# Exploring an antibody interface with a ComN-like regulator

The target is the ComN-like post-transcriptional regulator from *Vagococcus*: MSKKISMTTNWLLKGTIKEQVKSLLKSGYTEVTEKDMLDYLVNFRWKRKQPETIQKMKEDIKKITANDYFDYQQLKAVTKVGFDDLDHLL

The starting antibody Fv, with its heavy chain (HC) and light chain (LC) each numbered sequentially: VH: EVTLKESGPALVKPTQTLTLTCTFSGFSFDTDDINVGWIRQPPGKALEWLANINSDDQKDYNPSLKNRLTISKDTSKNQVVLTMTNMDPVDTATYYCARTYRVIIDVWGQGTMVTVSS VL: DIQMTQSPSSLSASVGDRVTITCLASEDLDGYLAWYQQKPGKAPKLLIYAADKLESGVPSRFSGSGSGTDYTLTISSLQPEDFATYYCQQIAQVPWTFGGGTKVEIK

Predicted starting complex, target first:
Amino acid sequence: MSKKISMTTNWLLKGTIKEQVKSLLKSGYTEVTEKDMLDYLVNFRWKRKQPETIQKMKEDIKKITANDYFDYQQLKAVTKVGFDDLDHLL
Amino acid sequence: EVTLKESGPALVKPTQTLTLTCTFSGFSFDTDDINVGWIRQPPGKALEWLANINSDDQKDYNPSLKNRLTISKDTSKNQVVLTMTNMDPVDTATYYCARTYRVIIDVWGQGTMVTVSS
Amino acid sequence: DIQMTQSPSSLSASVGDRVTITCLASEDLDGYLAWYQQKPGKAPKLLIYAADKLESGVPSRFSGSGSGTDYTLTISSLQPEDFATYYCQQIAQVPWTFGGGTKVEIK
């Protein structure tokens, strides 16, 4: 139970995550998977504050831009530290 | 044919620990879209969801009962086990094992009645 | 937790009647709602999933509708074998929660 979301929530978000990954790939970002997106959501984007409902979670996922994900990857590479430490830089 | 069968004691004394076993057949418990779990129903009352487990040993618990519940599996025996501590007469209910497919409870066991009484 | 308010708690109707049962959720379910039928002494049986999708083997007189927080189960022409208690369940959020039930009695 170290993850912030339940099995139910994870399953319910699969379709939305899949479509958002597809959208990022179409915009030219070539190396993102559904697992990568889930890890980003749980360990970074929602680490401090998780949307309260499944609908709000889906809406937030749809707002993720290629720049949002790119900035996350650049920050992660520069710090060379775990996801927990990225909060201190943002 | 998918079947689930609950087994365990019909009578438990207050403060004792209840252990229920669900033995299932007719499906593979090896994919991430299948869960097995437990729901209870006090006599004449509404259903209450307790817990689920999947093949990767991930678990969801009802938060109101989290400190009292443990769910586990033994895949070699096609079994899922629920343990509930500190039983009280208000826990008297029929306990159902159920299969969940993609978060939908699609198959239920017949249920087993557990009475908590001195 | 999402509270599910089901109404009516009981009803009596004649064979052939159209019966409507409602379920109100305290939060938006995004269609993640199921309906069950339970006959006395038996386990519940799935009727409707995803608010409006009929489970295999369930008679077409059963249908589901609704969105957001408001959901409805309809029996278009009540049959004697439909004597049962009906429950809604939300699956949008842990803990999964059930409505209080609607007991349907045939006149």
């Amino acid at each position: 139970m170290s993850k912030k979301i339940s099995m139910t929530t994870n399953w319910l978000l699969k379709g939305t995550i899949k479509e958002q990954v597809k959208s990022l790939l179409k915009s030219g970002y070539t190396e993102v998977t559904e697992k990568d997106m889930l890890d980003y959501l749980v360990n970074f984007r929602w680490k401090r504050k998780q949307p309260e409902t499944i609908q709000k979670m889906k809406e937030d996922i749809k707002k993720i831009t290629a720049n949002d994900y790119f900035d996350y990857q650049q920050l992660k590479a520069v710090t060379k530290v775990g996801f927990d430490d990225l909060d201190h830089l943002l | 044919e998918v079947t689930l069968k609950e087994s365990g004691p019909a009578l438990v004394k207050p403060t004792q620990t209840l252990t229920l076993t669900c033995t299932f057949s007719g499906f593979s418990f090896d994919t991430d879209d299948i869960n097995v779990g437990w729901i209870r129903q006090p006599p004449g009352k509404a259903l209450e969801w307790l817990a689920n487990i999947n093949s990767d040993d991930q678990k969801d618990y009802n938060p109101s009962l989290k400190n009292r519940l443990t769910i586990s599996k033994d895949t070699s025996k096609n079994q899922v086990v629920l343990t509930m501590t500190n039983m009280d007469p208000v826990d008297t209910a029929t306990y159902y094992c159920a299969r969940t497919y993609r978060v939908i409870i699609d198959v239920w066991g017949q249920g087993t009645m557990v009475t908590v009484s001195s | 937790d999402i509270q599910m308010t089901q109404s009516p708690s009981s009803l009596s109707a004649s064979v052939g009647d159209r019966v409507t049962i409602t379920c109100l959720a305290s939060e938006d379910l995004d269609g993640y709602l199921a309906w069950y039928q339970q006959k006395p002494g038996k386990a519940p049986k799935l009727l409707i999933y995803a608010a409006d999708k009929l489970e295999s083997g369930v008679p077409s007189r059963f249908s589901g509708s609704g969105s957001g927080t408001d959901y409805t189960l309809t029996i278009s022409s009540l049959q004697p074998e439909d004597f049962a208690t009906y429950y809604c369940q939300q699956i949008a959020q842990v803990p999964w929660t059930f409505g209080g039930g609607t007991k349907v009695e045939i006149k």

None of these binders was made or assayed, so every structure and binding effect here is a computed prediction.

## 1. HC N35→W + HC N54→G

In the starting design, HC N35 only grazes target M7, while HC N54 rests against it.

Predicted binding is stronger with the two swaps, and this variant becomes the incumbent. HC W35 reaches target M7, T8 and W11, while HC G54 keeps little contact with M7 and HC V103 loses its contact with T8. The broad indole ring probably covers this largely nonpolar patch better than asparagine can. Glycine may make room for it, though the two contributions cannot be separated.

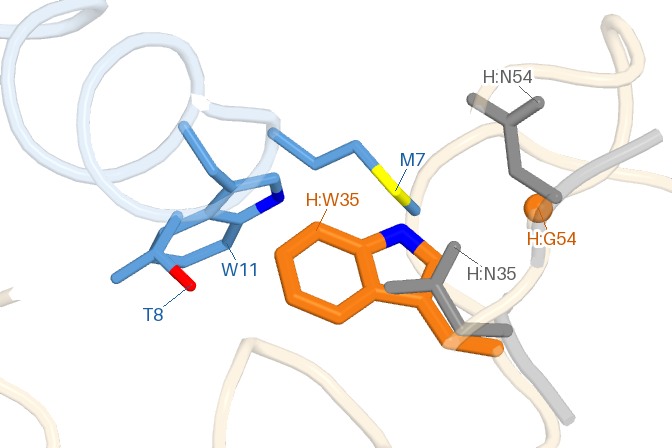
HC N35→W + HC N54→G beside target M7, T8 and W11, with old side chains in gray, new ones in orange and target residues in blue. Here and below, any dashes link polar atoms that lie close in one sampled model; the discussion ignores those that don't recur across predictions.

## 2. LC Y32→K

LC Y32 lies against target L12 and I54 and forms a hydrogen bond with target K58.

Lysine is predicted to destabilize the complex, so the incumbent stays. LC K32 still touches L12, but it gives up I54 and the hydrogen bond, and it brings a positive charge close to K58. Lost aromatic packing and charge repulsion are both likely costs.

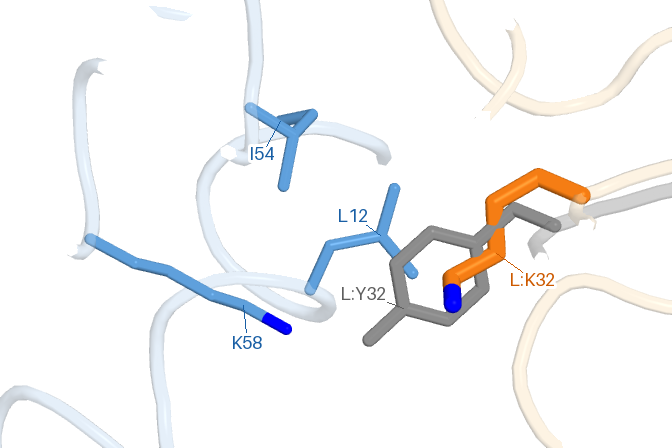
LC Y32→K with target L12, I54 and K58.

## 3. HC W35→Q + HC Q58→E + HC D60→E

HC W35 spans target M7, T8 and W11, and HC Q58 touches M7. HC D60 sits against target S6 and M7 and hydrogen-bonds to the backbone of M7 and T8.

The result is a predicted loss, and the swaps are dropped. HC Q35 reaches only M7, which HC E58 also touches. HC E60 keeps the backbone bonds and adds a bond to T8, and HC V103 regains T8, but neither HC E60 nor LC V94 rests on S6. Reduced packing around W11 and S6 plausibly outweighs the additions.

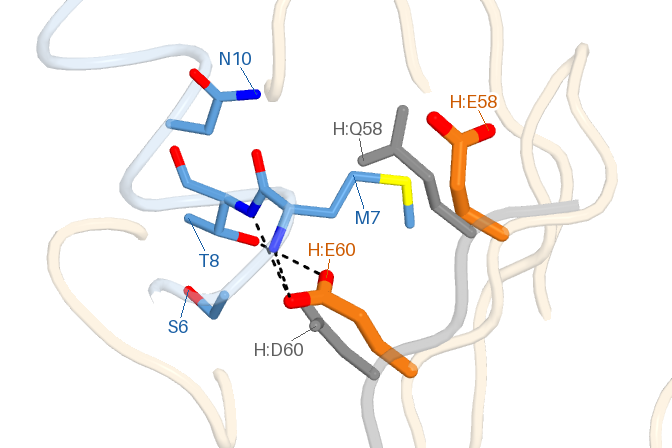
HC D60→E + HC Q58→E near target S6, M7, T8 and N10.

## 4. HC D33→Q + HC D60→N

Both swaps replace an acid with a neutral amide. In the incumbent, HC D33 hydrogen-bonds to target W11, and HC D60 to the backbone of target M7 and T8.

The pair is expected to reduce affinity sharply and is set aside. The variant has no reliably modelled position on the target, so its contacts are unknown. One possibility is that an amide accepts hydrogen bonds from the backbone less effectively than a charged carboxylate.

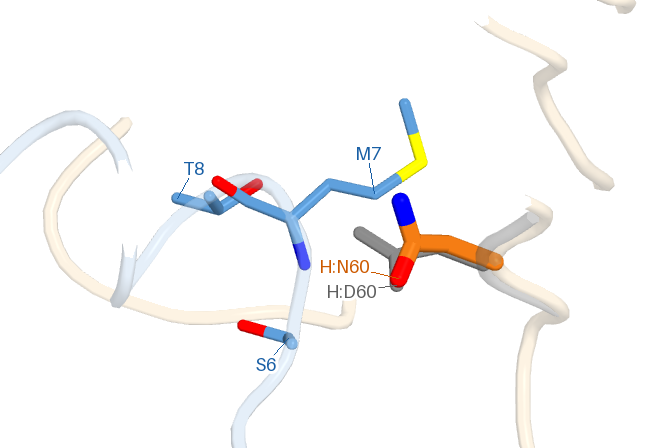
HC D60→N overlaid on the incumbent's pose, with target S6, M7 and T8.

## 5. HC W35→F + LC Y32→M

HC W35 covers target M7, T8 and W11. LC Y32 contacts target L12 and I54 and bonds to K58.

Predicted binding is much weaker, and the incumbent holds. HC F35 no longer reaches W11, while LC M32 keeps the nonpolar contacts but loses the hydrogen bond. Elsewhere, HC D33 gains a salt bridge to target K14, and HC V103 and LC W96 settle against T8. These gains apparently cannot replace tryptophan's reach, tyrosine's hydroxyl, or both.

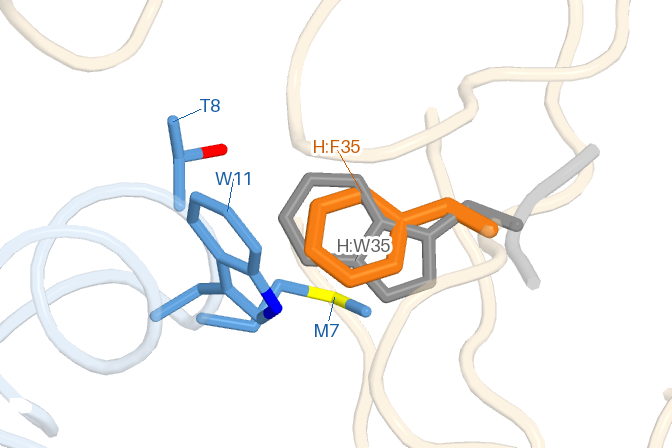
HC W35→F beside target M7, T8 and W11.

## 6. HC D32→E + HC D60→M + LC V94→S

HC D32 forms a salt bridge with target K14, HC D60 holds the backbone of target M7 and T8, and LC V94 touches target S6.

This combination is predicted to be strongly deleterious and is not kept. No dependable bound structure emerges. Methionine cannot reproduce aspartate's hydrogen bonding, which makes it a likely cause, although the other swaps may contribute.

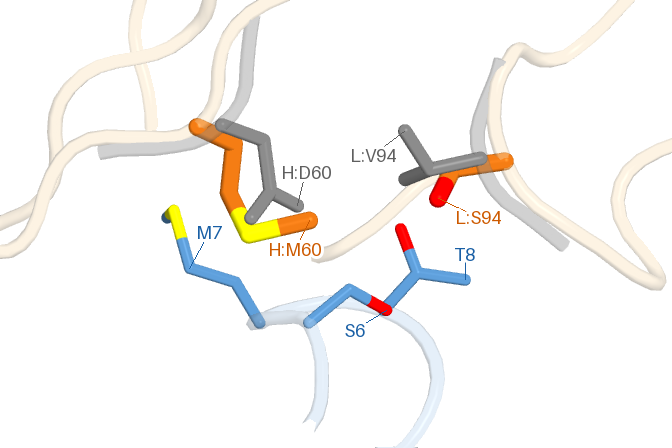
HC D60→M + LC V94→S placed on the incumbent's pose, near target S6, M7 and T8.

## 7. HC Q58→E + HC I104→T + LC Q93→K

HC Q58 leans on target M7, HC I104 has no consistent target contact, and LC Q93 just brushes target T8 and E52.

Together the swaps are predicted to stabilize the complex, and all three enter the new incumbent. LC K93 hydrogen-bonds to the backbone of E52, HC E58 still touches M7, and HC T104 makes no steady contact either. Lysine's long, flexible chain suits reaching a backbone carbonyl. That is the most visible explanation, but no swap here is tested alone.

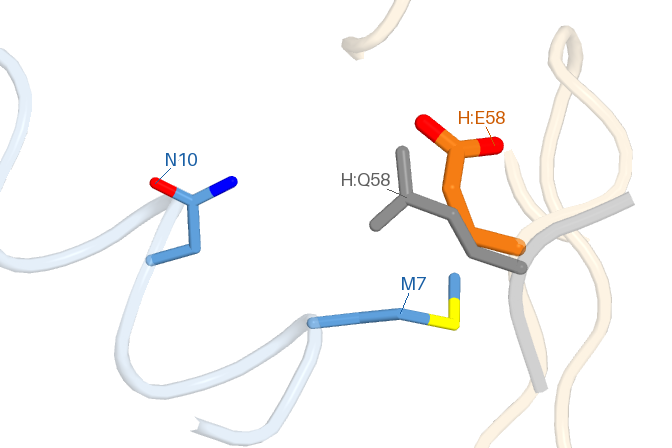
HC Q58→E next to target M7 and N10.

## 8. HC G54→Y + HC D60→Y + LC K93→G

HC G54 has only a glancing contact with target M7. HC D60 bonds to the target backbone at M7 and T8, and LC K93 does so at E52.

A large predicted loss leaves the incumbent in place. The variant's binding orientation is uncertain. Two bulky rings may crowd the area around M7, and the swaps also remove the charged groups that held the target backbone.

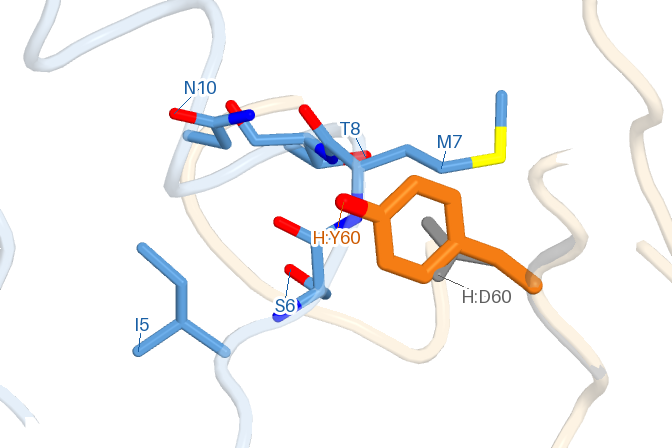
HC D60→Y superimposed on the incumbent's pose, with target I5, S6, M7, T8 and N10.

## 9. HC E58→D + HC D60→R + HC R102→K

HC E58 and HC D60 both contact target M7, with the latter also making its backbone bonds. HC R102 lies against target W11.

Affinity is expected to fall steeply, so the variant is discarded. Its contacts cannot be assigned with confidence. Arginine at HC 60 puts a long, positive hydrogen-bond donor where a short, negative acceptor sat, which is probably the most disruptive change of the three.

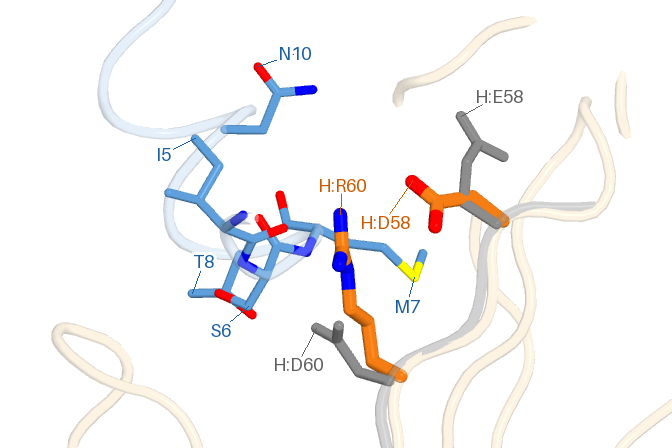
HC D60→R + HC E58→D mapped onto the incumbent's pose, beside target I5, S6, M7, T8 and N10.

## 10. HC D60→N

HC D60, which touches target S6 and M7 and bonds to the backbone of M7 and T8, becomes a neutral residue of nearly the same shape.

This swap alone is predicted to destabilize the complex severely, and aspartate stays. No trustworthy docking remains. M7 and T8 lie at the start of a target helix, where exposed backbone NH groups and the helix dipole typically favor a negative charge. The charge itself therefore seems to matter, which fits variant 3 retaining a bound pose with glutamate. This swap could also be enough to explain variant 4.

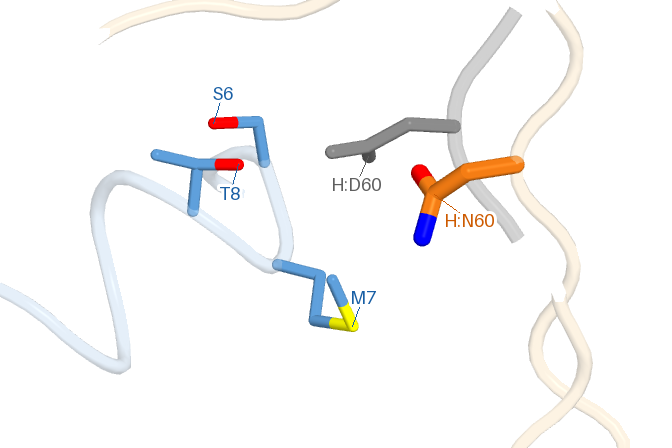
HC D60→N with target S6, M7 and T8.

## 11. LC Y32→S + LC W96→A

LC Y32 contacts target L12, I54 and K58, while LC W96 hydrogen-bonds to target T8.

Predicted binding is far weaker, and neither swap is retained. The model cannot place the variant convincingly. Trading two large aromatics for small side chains probably leaves gaps and puts their hydrogen-bond partners out of reach.

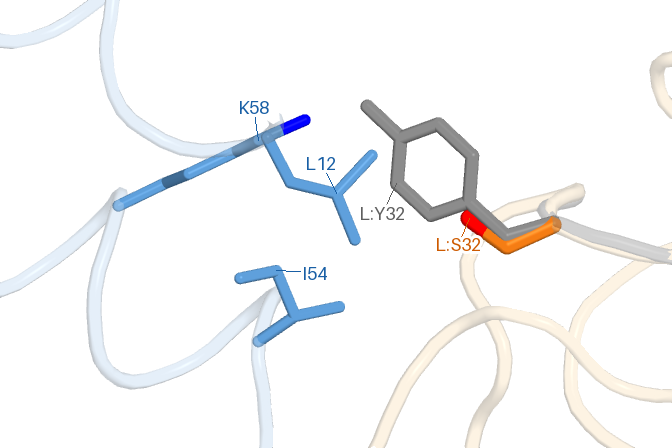
LC Y32→S overlaid on the incumbent's pose, with target L12, I54 and K58.

## 12. HC D33→M + HC V103→H

HC D33 hydrogen-bonds to target W11, and HC V103 nestles against target W11 and L12.

The pair is predicted to be highly deleterious and is dropped. HC M33 touches W11, while HC H103 keeps valine's contacts and hydrogen-bonds to W11. HC R102 loses W11, but HC D60 gains a bond to target T8 and LC W96 packs against that threonine. These contacts do not readily explain so large a loss, though burying a polar histidine may be costly.

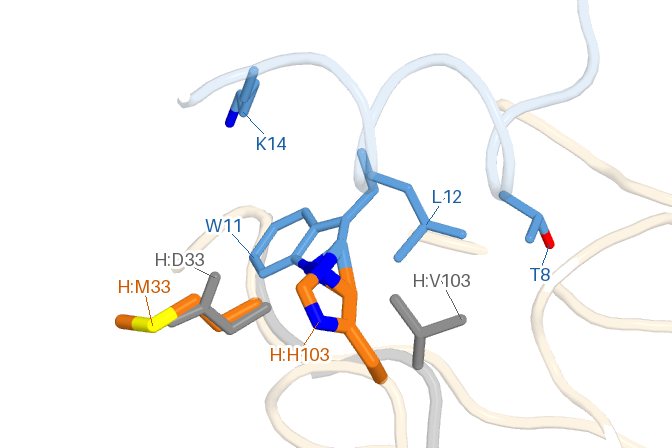
HC V103→H + HC D33→M among target T8, W11, L12 and K14.

## 13. HC V103→I + LC D30→L + LC Y32→F

HC V103 contacts target W11 and L12. LC D30 touches target Q55 and forms a salt bridge with K58, and LC Y32 bonds to the same lysine while resting on target L12 and I54.

The predicted loss is large, so the incumbent is unchanged. The bound arrangement is unresolved. Leucine and phenylalanine lack the oxygens that engaged K58, which could leave its charge without a partner. The extra bulk at HC 103 may matter too.

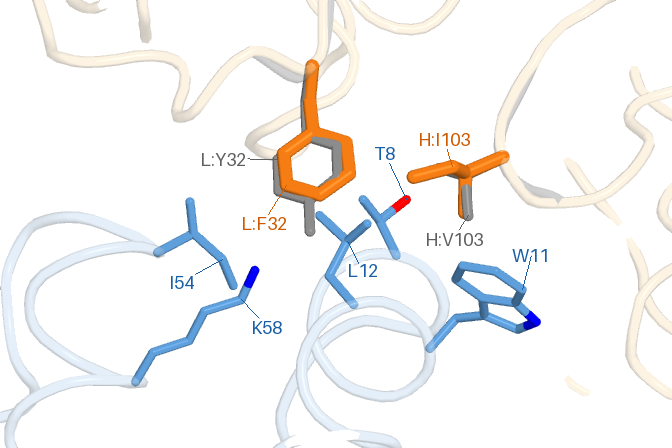
LC Y32→F + HC V103→I set on the incumbent's pose, with target T8, W11, L12, I54 and K58.

## 14. LC I91→S

LC I91 makes only marginal contact with target T8 and L12.

Serine is expected to enhance affinity, and this variant becomes the incumbent. LC S91 is just as peripheral, but contacts appear elsewhere: HC D60 adds a hydrogen bond to T8, LC W96 packs against T8, and LC D28 meets target Q55. The benefit looks indirect, perhaps because a smaller side chain lets its neighbors settle closer to the target.

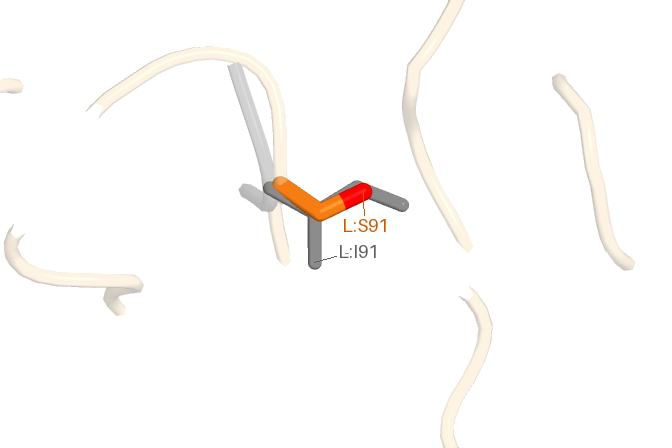
LC I91→S, with no target residue near enough to be drawn.

## 15. HC D33→N + HC D60→G

HC D33 bonds to target W11. HC D60 touches target M7, holds the backbone of M7 and T8, and makes its added bond to T8.

The swaps are predicted to weaken binding greatly and are not adopted. There is no credible complex to inspect. Glycine removes the HC 60 carboxylate altogether, a likely cause given variant 10, while the effect at HC 33 remains unknown.

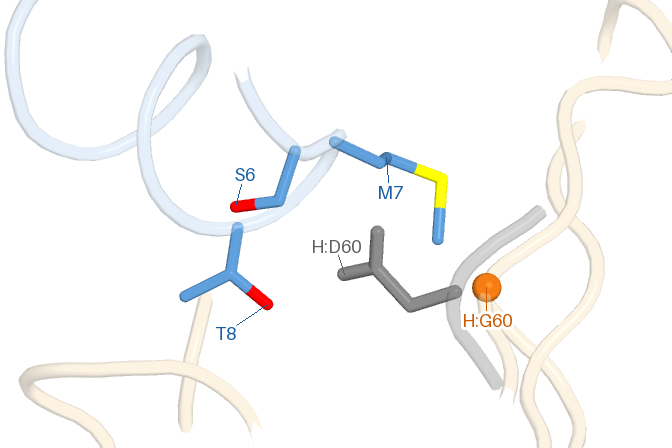
HC D60→G superimposed on the incumbent's pose, near target S6, M7 and T8.

## The resulting design

Variant 14 is the best overall, with much stronger predicted binding than the start. It carries HC N35→W + HC N54→G + HC Q58→E + HC I104→T + LC I91→S + LC Q93→K.

Its sequence: VH: EVTLKESGPALVKPTQTLTLTCTFSGFSFDTDDIWVGWIRQPPGKALEWLANIGSDDEKDYNPSLKNRLTISKDTSKNQVVLTMTNMDPVDTATYYCARTYRVTIDVWGQGTMVTVSS VL: DIQMTQSPSSLSASVGDRVTITCLASEDLDGYLAWYQQKPGKAPKLLIYAADKLESGVPSRFSGSGSGTDYTLTISSLQPEDFATYYCQQSAKVPWTFGGGTKVEIK

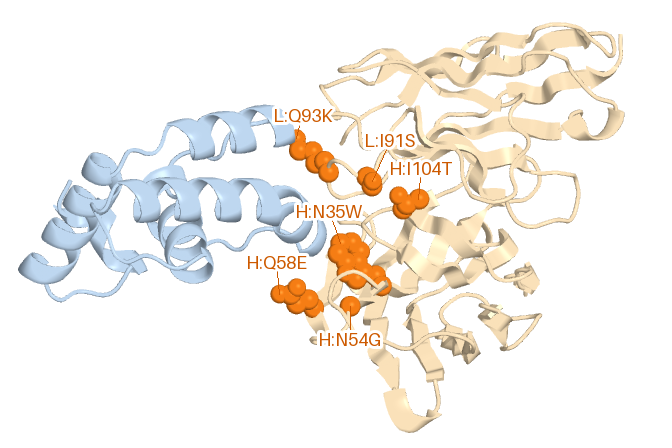
The whole final complex, with the target in pale blue, the binder in pale orange and side chains that differ from the start as orange spheres.

## What this target wants from a binder

Most clearly, the predictions favor aspartate at HC 60, facing the helix start at target M7 and T8. Every variant without an acid there has a large predicted loss, even when asparagine is the only change.

They also favor broad packing over target M7, T8, W11 and L12. Tryptophan at HC 35, introduced alongside glycine at HC 54, provides it together with HC R102, HC V103 and LC W96. At target K58, the preferred partners are an acid at LC 30 and tyrosine at LC 32, whose ring also covers L12.

Polar contacts complete the modelled interface: HC D32 with target K14, HC D33 with target W11, and LC K93 with the backbone of target E52, although none is tested alone. At LC 91, small serine is favored over isoleucine.

The predictions argue against neutralizing or reversing the charge at HC 60 and against placing a positive side chain beside target K58. With less certainty, since those swaps came in combinations, they also discourage shrinking the interface tryptophans or stripping away K58's polar partners.